# Designing a minibinder against IscR

The target was IscR, a bacterial helix-turn-helix transcriptional regulator, and the starting design was a helical minibinder of 67 residues. All structures and binding outcomes here were predicted by computation, and none came from an assay.

Target sequence: MNVSTKGRYALRALTHLAESFLKNDNKPVSIKHISERENISNRYLENIFVTLRKASIIKSIKGEKGGFMLAKPPKDISVYDVLEAVEKGVSPSKCVMNVKMCGNAQKCGIRKVWVGLDKVISGYLKQTKLSEVAENHTPQK

Starting binder: NVFGAMLRYLRERGYDSSREVVERLFDRWLRAAAIEVGKDDPFDALDGFEDEDEAIRAMYRFLDRNL

Predicted starting complex, target first:
Amino acid sequence: MNVSTKGRYALRALTHLAESFLKNDNKPVSIKHISERENISNRYLENIFVTLRKASIIKSIKGEKGGFMLAKPPKDISVYDVLEAVEKGVSPSKCVMNVKMCGNAQKCGIRKVWVGLDKVISGYLKQTKLSEVAENHTPQK
Amino acid sequence: NVFGAMLRYLRERGYDSSREVVERLFDRWLRAAAIEVGKDDPFDALDGFEDEDEAIRAMYRFLDRNL
């Protein structure tokens, strides 16, 4: 399973908001700041952040000292939540869309292997919280 | 990543590599790339390539052709 560019960029961007939450009194972070730190274009980040806001993962703060912040604590945001928000259509259900294969015992067995693997991967991503990702990149550990 | 590769490409060859110039050129490339990979939205273009190296090579071809 490949994580999309949007997924990877979203996670990298969100670590900056998580770090602000954990270490900088949850002060809003600008897209310009993230863009410069991560070498991701401003417009690309704006597009990702629209999606993340619609999924209620982040919220915008208006004004001169505004920007973006997490909508809830980073310990309550899983990597799975982020990837599902930005990678719509990468759902495991598309891997099982081929209903005609369900009537074949051999193909049903192979499908069970992929479903099992998907559950393991999804479980890991659901257990992995944004706070853990941000904490592991700090020198304080 | 592709944006960083564009910035380095321009800098190494003596082109204007200010952030504003690179941002505009990258946006122009994304629109061309979306057409090449069959995406309607330029912001889906990067996911239309097989991998990041393929996207970088396409970006270099665009720069070679347009600079």
């Amino acid at each position: 399973m490949n994580v999309s560019t949007k997924g990877r960029y979203a996670l990298r961007a969100l670590t900056h908001l998580a770090e602000s939450f954990l270490k900088n009194d949850n002060k809003p972070v600008s897209i310009k700041h993230i863009s410069e730190r991560e070498n991701i274009s401003n417009r690309y980040l704006e597009n990702i952040f629209v999606t993340l806001r619609k999924a209620s993962i982040i919220k915008s703060i208006k004004g001169e000292k505004g920007g973006f912040m997490l909508a809830k604590p980073p310990k309550d945001i899983s990597v799975y939540d982020v990837l599902e928000a930005v990678e719509k259509g990468v759902s495991p259900s598309k891997c099982v869309m081929n209903v005609k294969m369900c009537g074949n015992a051999q193909k049903c067995g192979i499908r069970k292997v992929w479903v099992g693997l998907d559950k393991v991967i999804s479980g890991y991503l659901k257990q992995t919280k944004l706070s853990e990702v941000a904490e592991n990149h700090t020198p304080q550990k | 990543n592709v944006f960083g590769a564009m910035l380095r490409y321009l800098r190494e060859r003596g082109y204007d590599s200010s952030r504003e110039v690179v941002e505009r050129l990258f946006d122009r490339w994304l629109r061309a790339a979306a057409i090449e990979v069959g995406k309607d939205d330029p912001f889906d273009a990067l996911d239309g390539f097989e991998d990041e190296d393929e996207a970088i090579r396409a970006m270099y071809r665009f720069l070679d052709r347009n600079l």

The binder's Asn1 and, on helix 1, Phe3 lay against the target loop around Asn39. From helix 2, Arg19 hydrogen-bonded to target Ser35 and Asn39, Glu23 and Phe26 rested against target Ser41, and Asp27 formed a salt bridge with target Arg43. Binder Leu30, Phe43 and Leu46 gathered around target Tyr44. On helix 3, Asp44 paired with target Lys6, and Asp47 hydrogen-bonded to target Thr5.

Each mutant was compared with its parent, the best design up to that point.

## 1. N1K, R19K, R31Q

With these three changes, the modelled interface deteriorated. In the parent, Asn1 hydrogen-bonded to the backbone of target Glu38 and Asn39, Arg19 bonded to target Ser35 and Asn39, and Arg31 sat near the like-charged target Arg43. The mutant could not be placed reliably. Lysine offers fewer hydrogen-bonding options than arginine, a cost that may have outweighed any relief of repulsion at position 31.

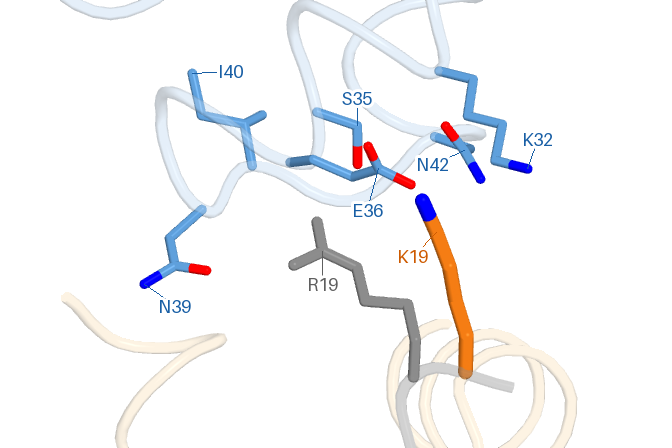
R19K, with the old side chain in gray, the new one in orange, and target residues including Ser35, Glu36 and Asn39 in blue. Throughout, dashed lines are the polar contacts of just the one model drawn; the text follows the consensus of the predictions, so the two can differ.

## 2. E23Y, L46Y

The modelled interface deteriorated sharply when these two tyrosines were introduced. Binder Glu23 had hydrogen-bonded to target Asn42, and Leu46 had fitted against target Thr5 and Tyr44. No dependable pose emerged, but either ring could have been too bulky for its site.

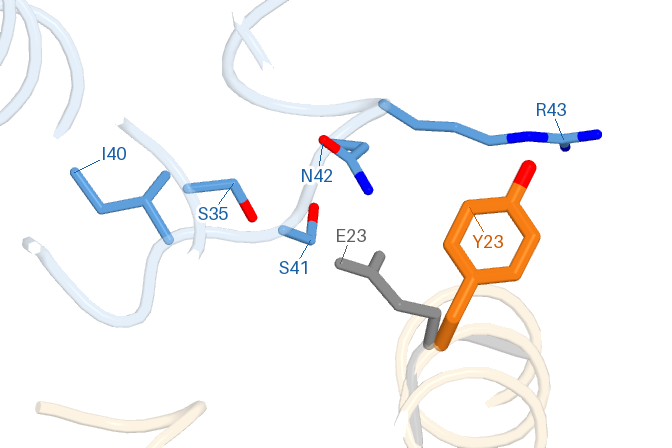
E23Y laid onto the parent's pose, near target Ser41, Asn42 and Arg43.

## 3. N1D, L30M, E50P

These changes improved the modelled interface, and all three were carried forward. Asp1 traded the old backbone hydrogen bonds for light contacts that included target Arg12, a plausible partner for its negative charge. Met30 lay against target Tyr44 as leucine had. In a binder loop, Pro50 grazed target Asn2, whereas glutamate had lacked a steady partner.

Elsewhere, hydrogen bonds formed from Glu23 to target Ser41 and from Glu52 to target Tyr9, while others to target Asn39, Asn42 and Tyr44 were lost. Proline may have stiffened the loop before Glu52, but no single change could be credited.

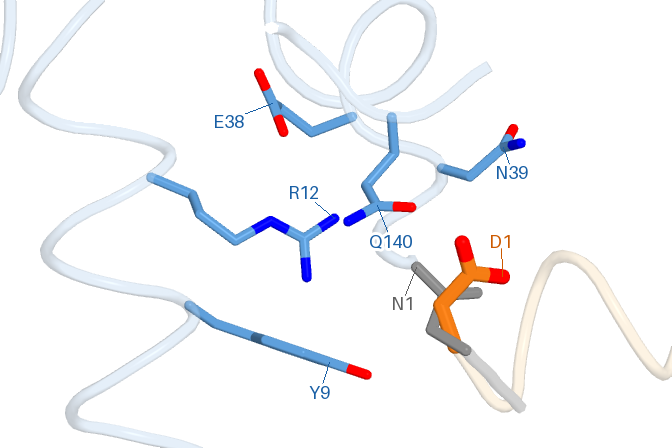
N1D beside target Tyr9, Arg12, Glu38, Asn39 and Gln140.

## 4. G4T, D44K, L46Y

This mutant's modelled interface deteriorated greatly. Gly4 had only brushed target Asn39, but on helix 3 Asp44 had formed salt bridges with target Lys6 and Lys88, and Leu46 had contacted target Thr5 and Tyr44. The new contacts were uncertain. Reversing the charge beside two lysines probably caused repulsion, and Tyr46 again raised the possibility of crowding.

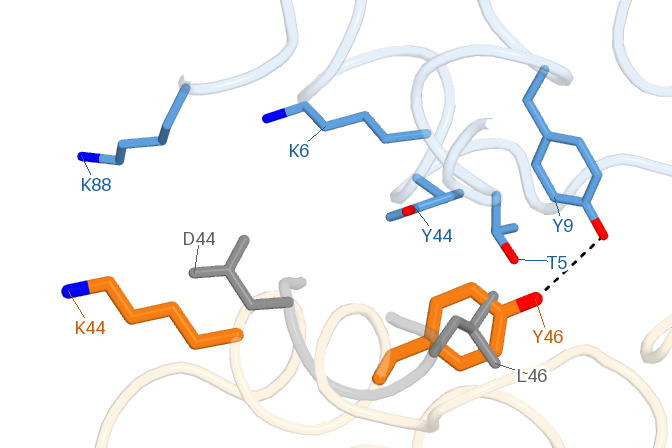
L46Y and D44K near target Thr5, Lys6, Tyr44 and Lys88.

## 5. R19E, E23N, F43M

A large deterioration of the modelled interface followed these changes, and no trustworthy pose was found. On helix 2, Arg19 had bonded to target Ser35 while lying against target Glu36, which would be expected to repel a glutamate. Glu23 had bonded to target Ser41 and Asn42. Phe43, on helix 3, had touched target Arg43, Tyr44 and Asn47, but the effect of replacing it could not be separated from the rest.

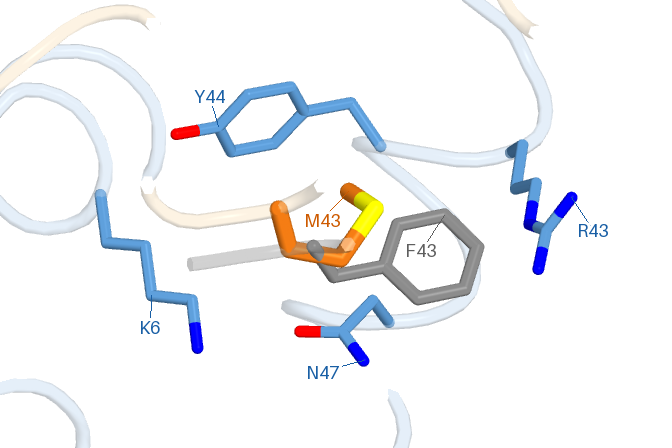
F43M near target Arg43, Tyr44 and Asn47.

## 6. G4L, L7R, P42Y

Here the modelled interface improved, and the mutant became the parent. On helix 1, Leu4 settled against target Asn39, which glycine had scarcely reached, and Arg7 hydrogen-bonded to the same residue from a previously idle position. On helix 3, Tyr42 made a faint new contact with target Arg43, while Arg19 gained a bond to the backbone of target Ile40. Fuller coverage of this target loop was a likely reason for the gain.

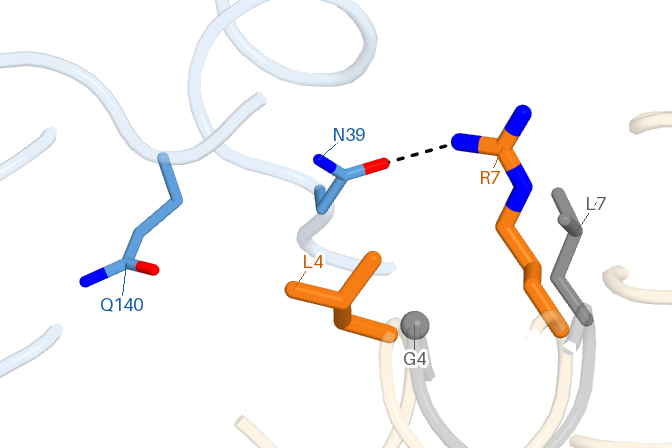
G4L and L7R beside target Asn39 and Gln140.

## 7. F3Y, R7L, F43Y

The modelled interface deteriorated markedly with this set. Returning position 7 to leucine removed its hydrogen bond to target Asn39. Tyr3 kept phenylalanine's contacts with the target loop, whereas Tyr43 kept target Tyr44 and Asn47 but lost target Arg43. Bonds from Arg19 to target Ile40 and from Glu52 to target Tyr9 also vanished, suggesting a wider shift in fit.

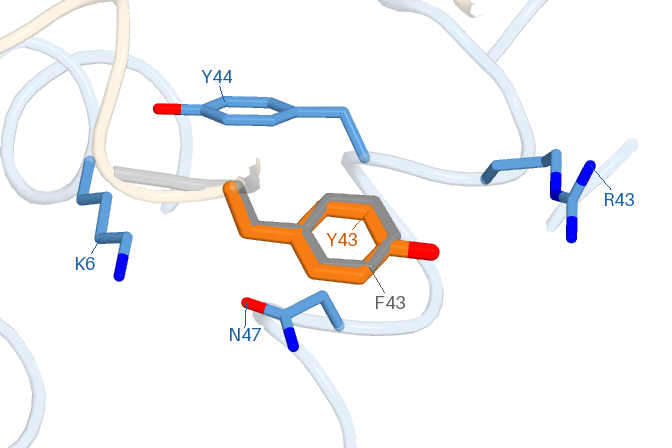
F43Y among target Lys6, Arg43, Tyr44 and Asn47.

## 8. D1E, R19S, P50L

Together, these changes made the modelled interface deteriorate severely. In this parent, Asp1 formed a salt bridge with target Arg12 and, through its backbone, a hydrogen bond to target Tyr9. Glu1 kept neither despite its identical charge. Ser19, presumably too short, lost arginine's hold on target Ser35, Glu36 and Ile40, and Leu50 lost the backbone hydrogen bond that Pro50 had made to target Asn2.

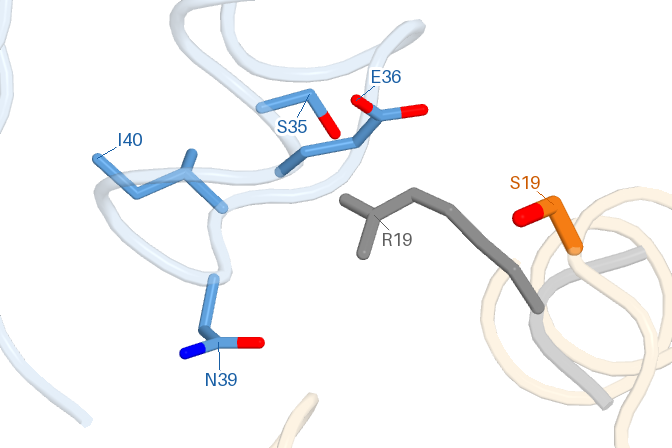
R19S near target Ser35, Glu36, Asn39 and Ile40.

## 9. L4Y, D27Y, R31W

With three new aromatic residues, the modelled interface deteriorated steeply. Leu4 had rested on target Asn39, while Asp27 and Arg31 on helix 2 had faced target Arg43. The mutant's position was unresolved. Tryptophan removed a like charge, but Tyr27 could not replace aspartate's salt bridge, and the rings may have been hard to accommodate.

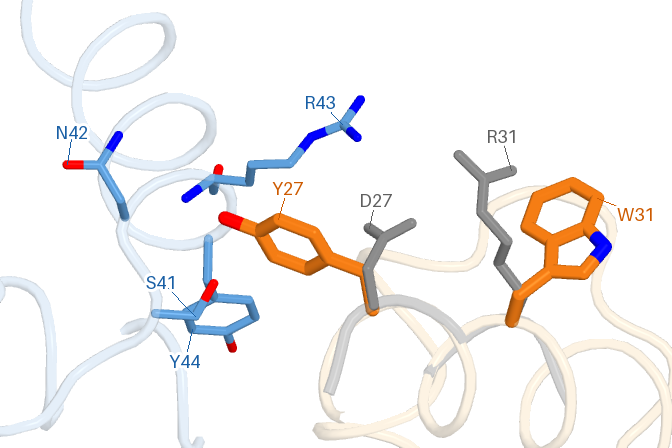
D27Y and R31W laid onto the parent's pose, near target Arg43 and Tyr44.

## 10. V2T, F43M

This pair improved the modelled interface and was kept. On helix 1, Thr2 skimmed target Tyr9 as valine had, and on helix 3, Met43 retained phenylalanine's contacts with target Arg43, Tyr44 and Asn47. Leu4 gained contact with target Lys141. These contacts did little to explain the result, though flexible methionine may have fitted more easily. F43M had also appeared in mutant 5, pointing to the helix 2 changes as the likelier problem there.

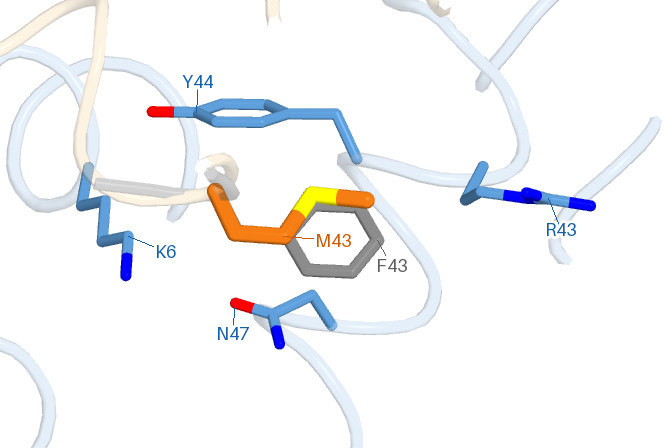
F43M beside target Lys6, Arg43, Tyr44 and Asn47.

## 11. L4E, M43Q

The modelled interface deteriorated heavily after these two changes. Leu4 had lain against target Asn39 and Lys141, and Met43 against target Arg43, Tyr44 and Asn47. No reliable structure showed the replacements, but both were polar, and removing water from them may have cost more than their contacts repaid.

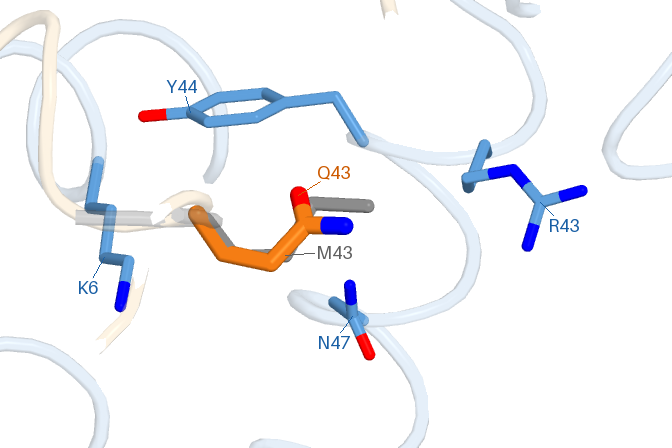
M43Q near target Arg43, Tyr44 and Asn47.

## 12. L46Q, P50I

These changes brought a large deterioration in the modelled interface. On helix 3, Gln46 still touched target Thr5 but lost target Tyr44, and Ile50 gave up proline's light contact with target Asn2. An added hydrogen bond from Asp47 to target Thr5 did not compensate. Reduced nonpolar cover of the target tyrosine and a looser binder loop were both plausible causes.

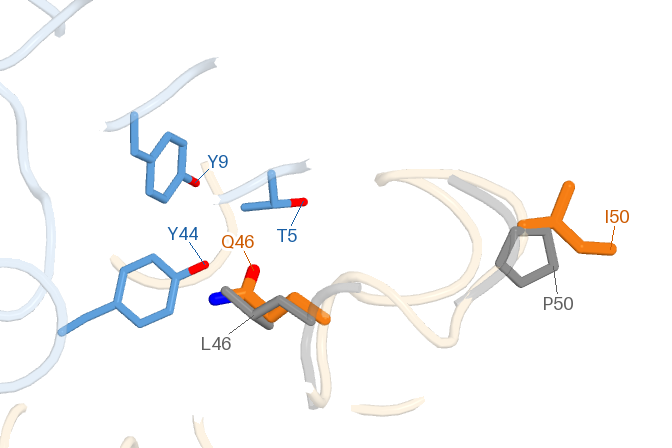
L46Q and P50I with target Thr5, Tyr9 and Tyr44.

## 13. Y42K, M43P, E52M

For this mutant, the modelled interface deteriorated sharply, leaving no credible pose. Glu52, on helix 4, had formed a salt bridge with target Arg8 and a hydrogen bond to target Tyr9, roles ill suited to methionine. Proline may have distorted helix 3 where Met43 had met target Tyr44, and Lys42 put a positive charge where tyrosine had grazed target Arg43.

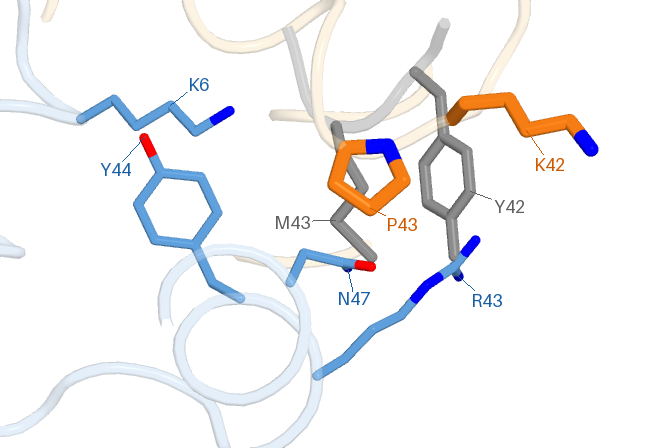
M43P and Y42K near target Arg43, Tyr44 and Asn47.

## 14. R8D, F26D, M43I

The modelled interface deteriorated greatly under these changes, and the binder's placement became uncertain. Arg8 on helix 1 had only skirted target Lys141, whereas Phe26 on helix 2 had pressed against target Ser41. Replacing that ring with a small acid probably cost packing, and branched isoleucine may not have matched methionine's reach toward target Tyr44 and Asn47.

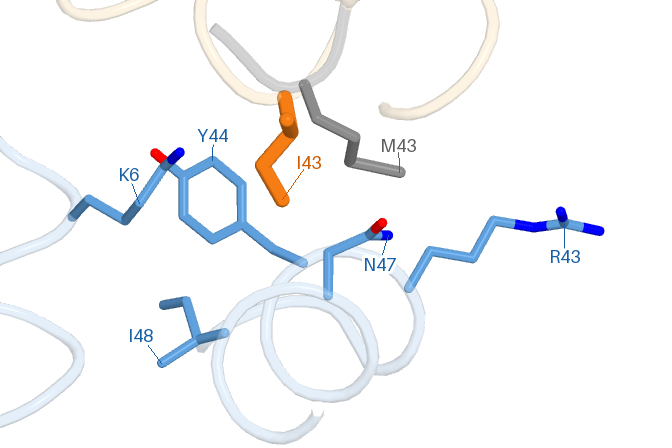
M43I among target Arg43, Tyr44, Asn47 and Ile48.

## 15. D1N, R31N, D47N

Three changes to asparagine caused the modelled interface to deteriorate severely. Asp1 had engaged target Tyr9, Arg12 and Gln140, and Asp47 had hydrogen-bonded to the backbone of target Thr5. The new contacts could not be established. Since asparagine resembles aspartate in size, the lost negative charges likely mattered more than removing Arg31 from beside target Arg43.

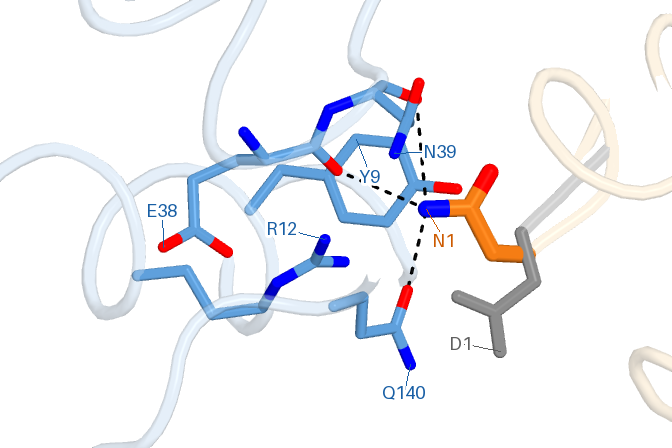
D1N near target Tyr9, Arg12 and Gln140.

## 16. F3M, E23D, D47Y

The result was a steep deterioration of the modelled interface, with no convincing pose. Phe3 had covered target Asn39, Ile40 and Ser41, a surface methionine might cover less well. Asp23 may have been too short for glutamate's bonds to target Ser41 and Asn42, and Tyr47 replaced a compact acid beside target Ser4 and Thr5 with a bulky ring.

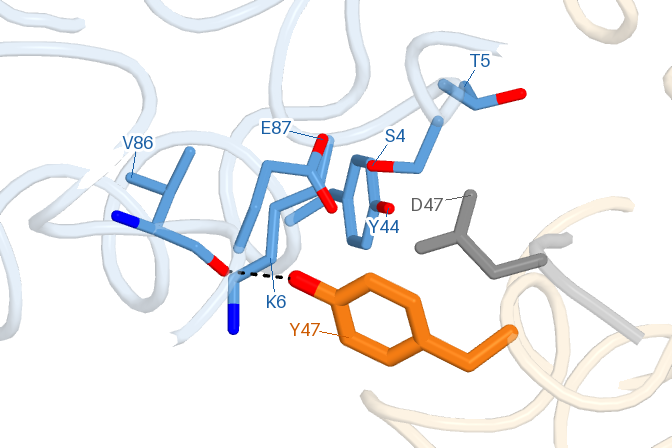
D47Y beside target Ser4, Thr5 and Lys6.

## 17. F3Y, L4I, Y42Q

With this combination, the modelled interface deteriorated markedly. On helix 1, Tyr3 preserved the contacts with the target loop, and Ile4 kept target Asn39 but lost target Lys141. Gln42 brushed target Arg43 as tyrosine had, and Glu23 gained a bond to that arginine's backbone. Such small differences did not explain so large a decline, although F3Y was shared with mutant 7.

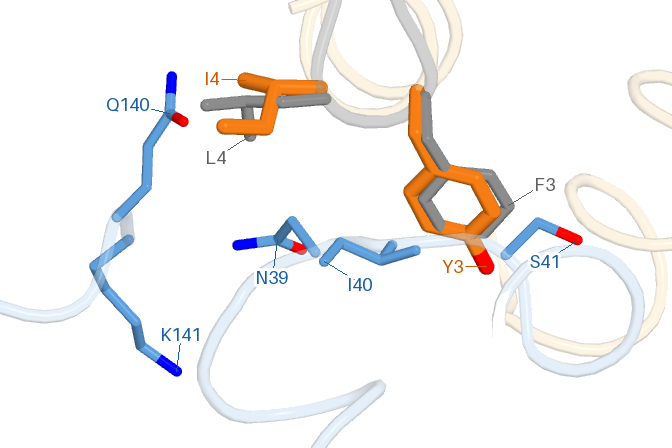
F3Y and L4I near target Asn39, Ile40, Ser41 and Lys141.

## 18. D1M, M43D, E52D

The modelled interface deteriorated heavily with these changes. Met1 touched target Arg12 but lost aspartate's salt bridge and hydrogen bonds. Asp43 gained a salt bridge with target Lys6 while losing contact with target Arg43, and Asp52 stayed paired with target Arg8 but no longer bonded to target Tyr9. Binder Phe3, Arg7 and Glu23 also lost contacts with the target loop. The new charge pair apparently could not offset these scattered losses.

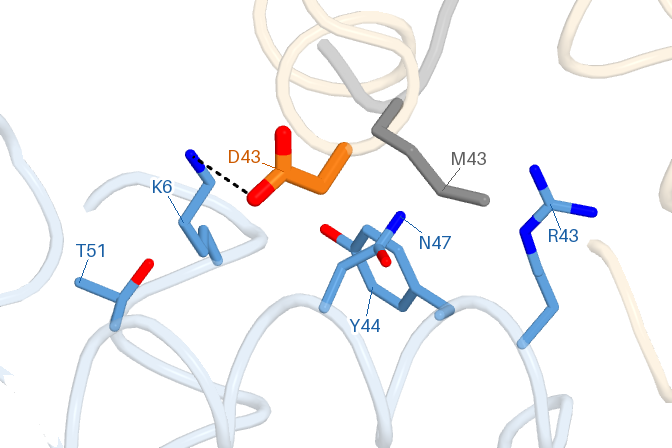
M43D among target Lys6, Arg43, Tyr44 and Asn47.

## The final design and its lessons

Mutant 10 was the best design, with a confidently modelled interface that had improved greatly over the start. It carried N1D, V2T, G4L, L7R, L30M, P42Y, F43M and E50P.

Final binder: DTFLAMRRYLRERGYDSSREVVERLFDRWMRAAAIEVGKDDYMDALDGFPDEDEAIRAMYRFLDRNL

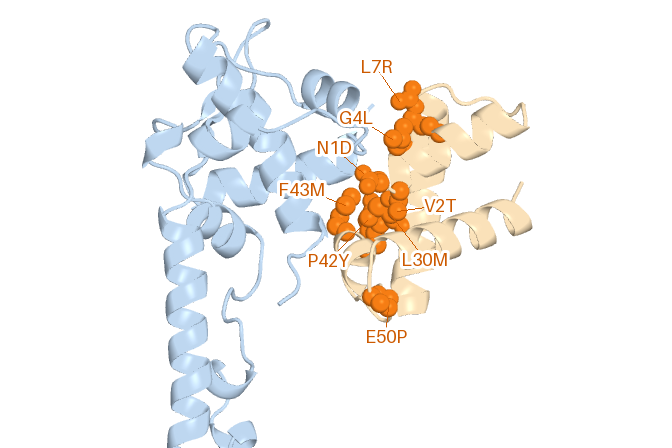
The final complex, with the target in pale blue, the binder in pale orange, and side chains that differ from the start as orange spheres.

Because changes always came in groups, the preferences of single positions remained inferences. The predictions favored acidic binder residues opposite the target's basic ones: Asp1 at target Arg12, Asp27 at target Arg43, Asp44 at target Lys6 and Glu52 at target Arg8. They also favored Asp47 at the backbone of target Thr5.

Along the target stretch from Ser35 to Asn42, they favored packing by binder Phe3, Leu4 and Phe26, with hydrogen bonds from the long side chains of Arg7, Arg19 and Glu23. Around target Tyr44, they favored nonpolar binder residues: Met30, Met43 and Leu46.

They disfavored mutants that neutralized or reversed the interface acids, shortened binder residues 19, 23 or 52, put polar residues or proline at position 43, or placed tyrosine at positions already in close contact with the target.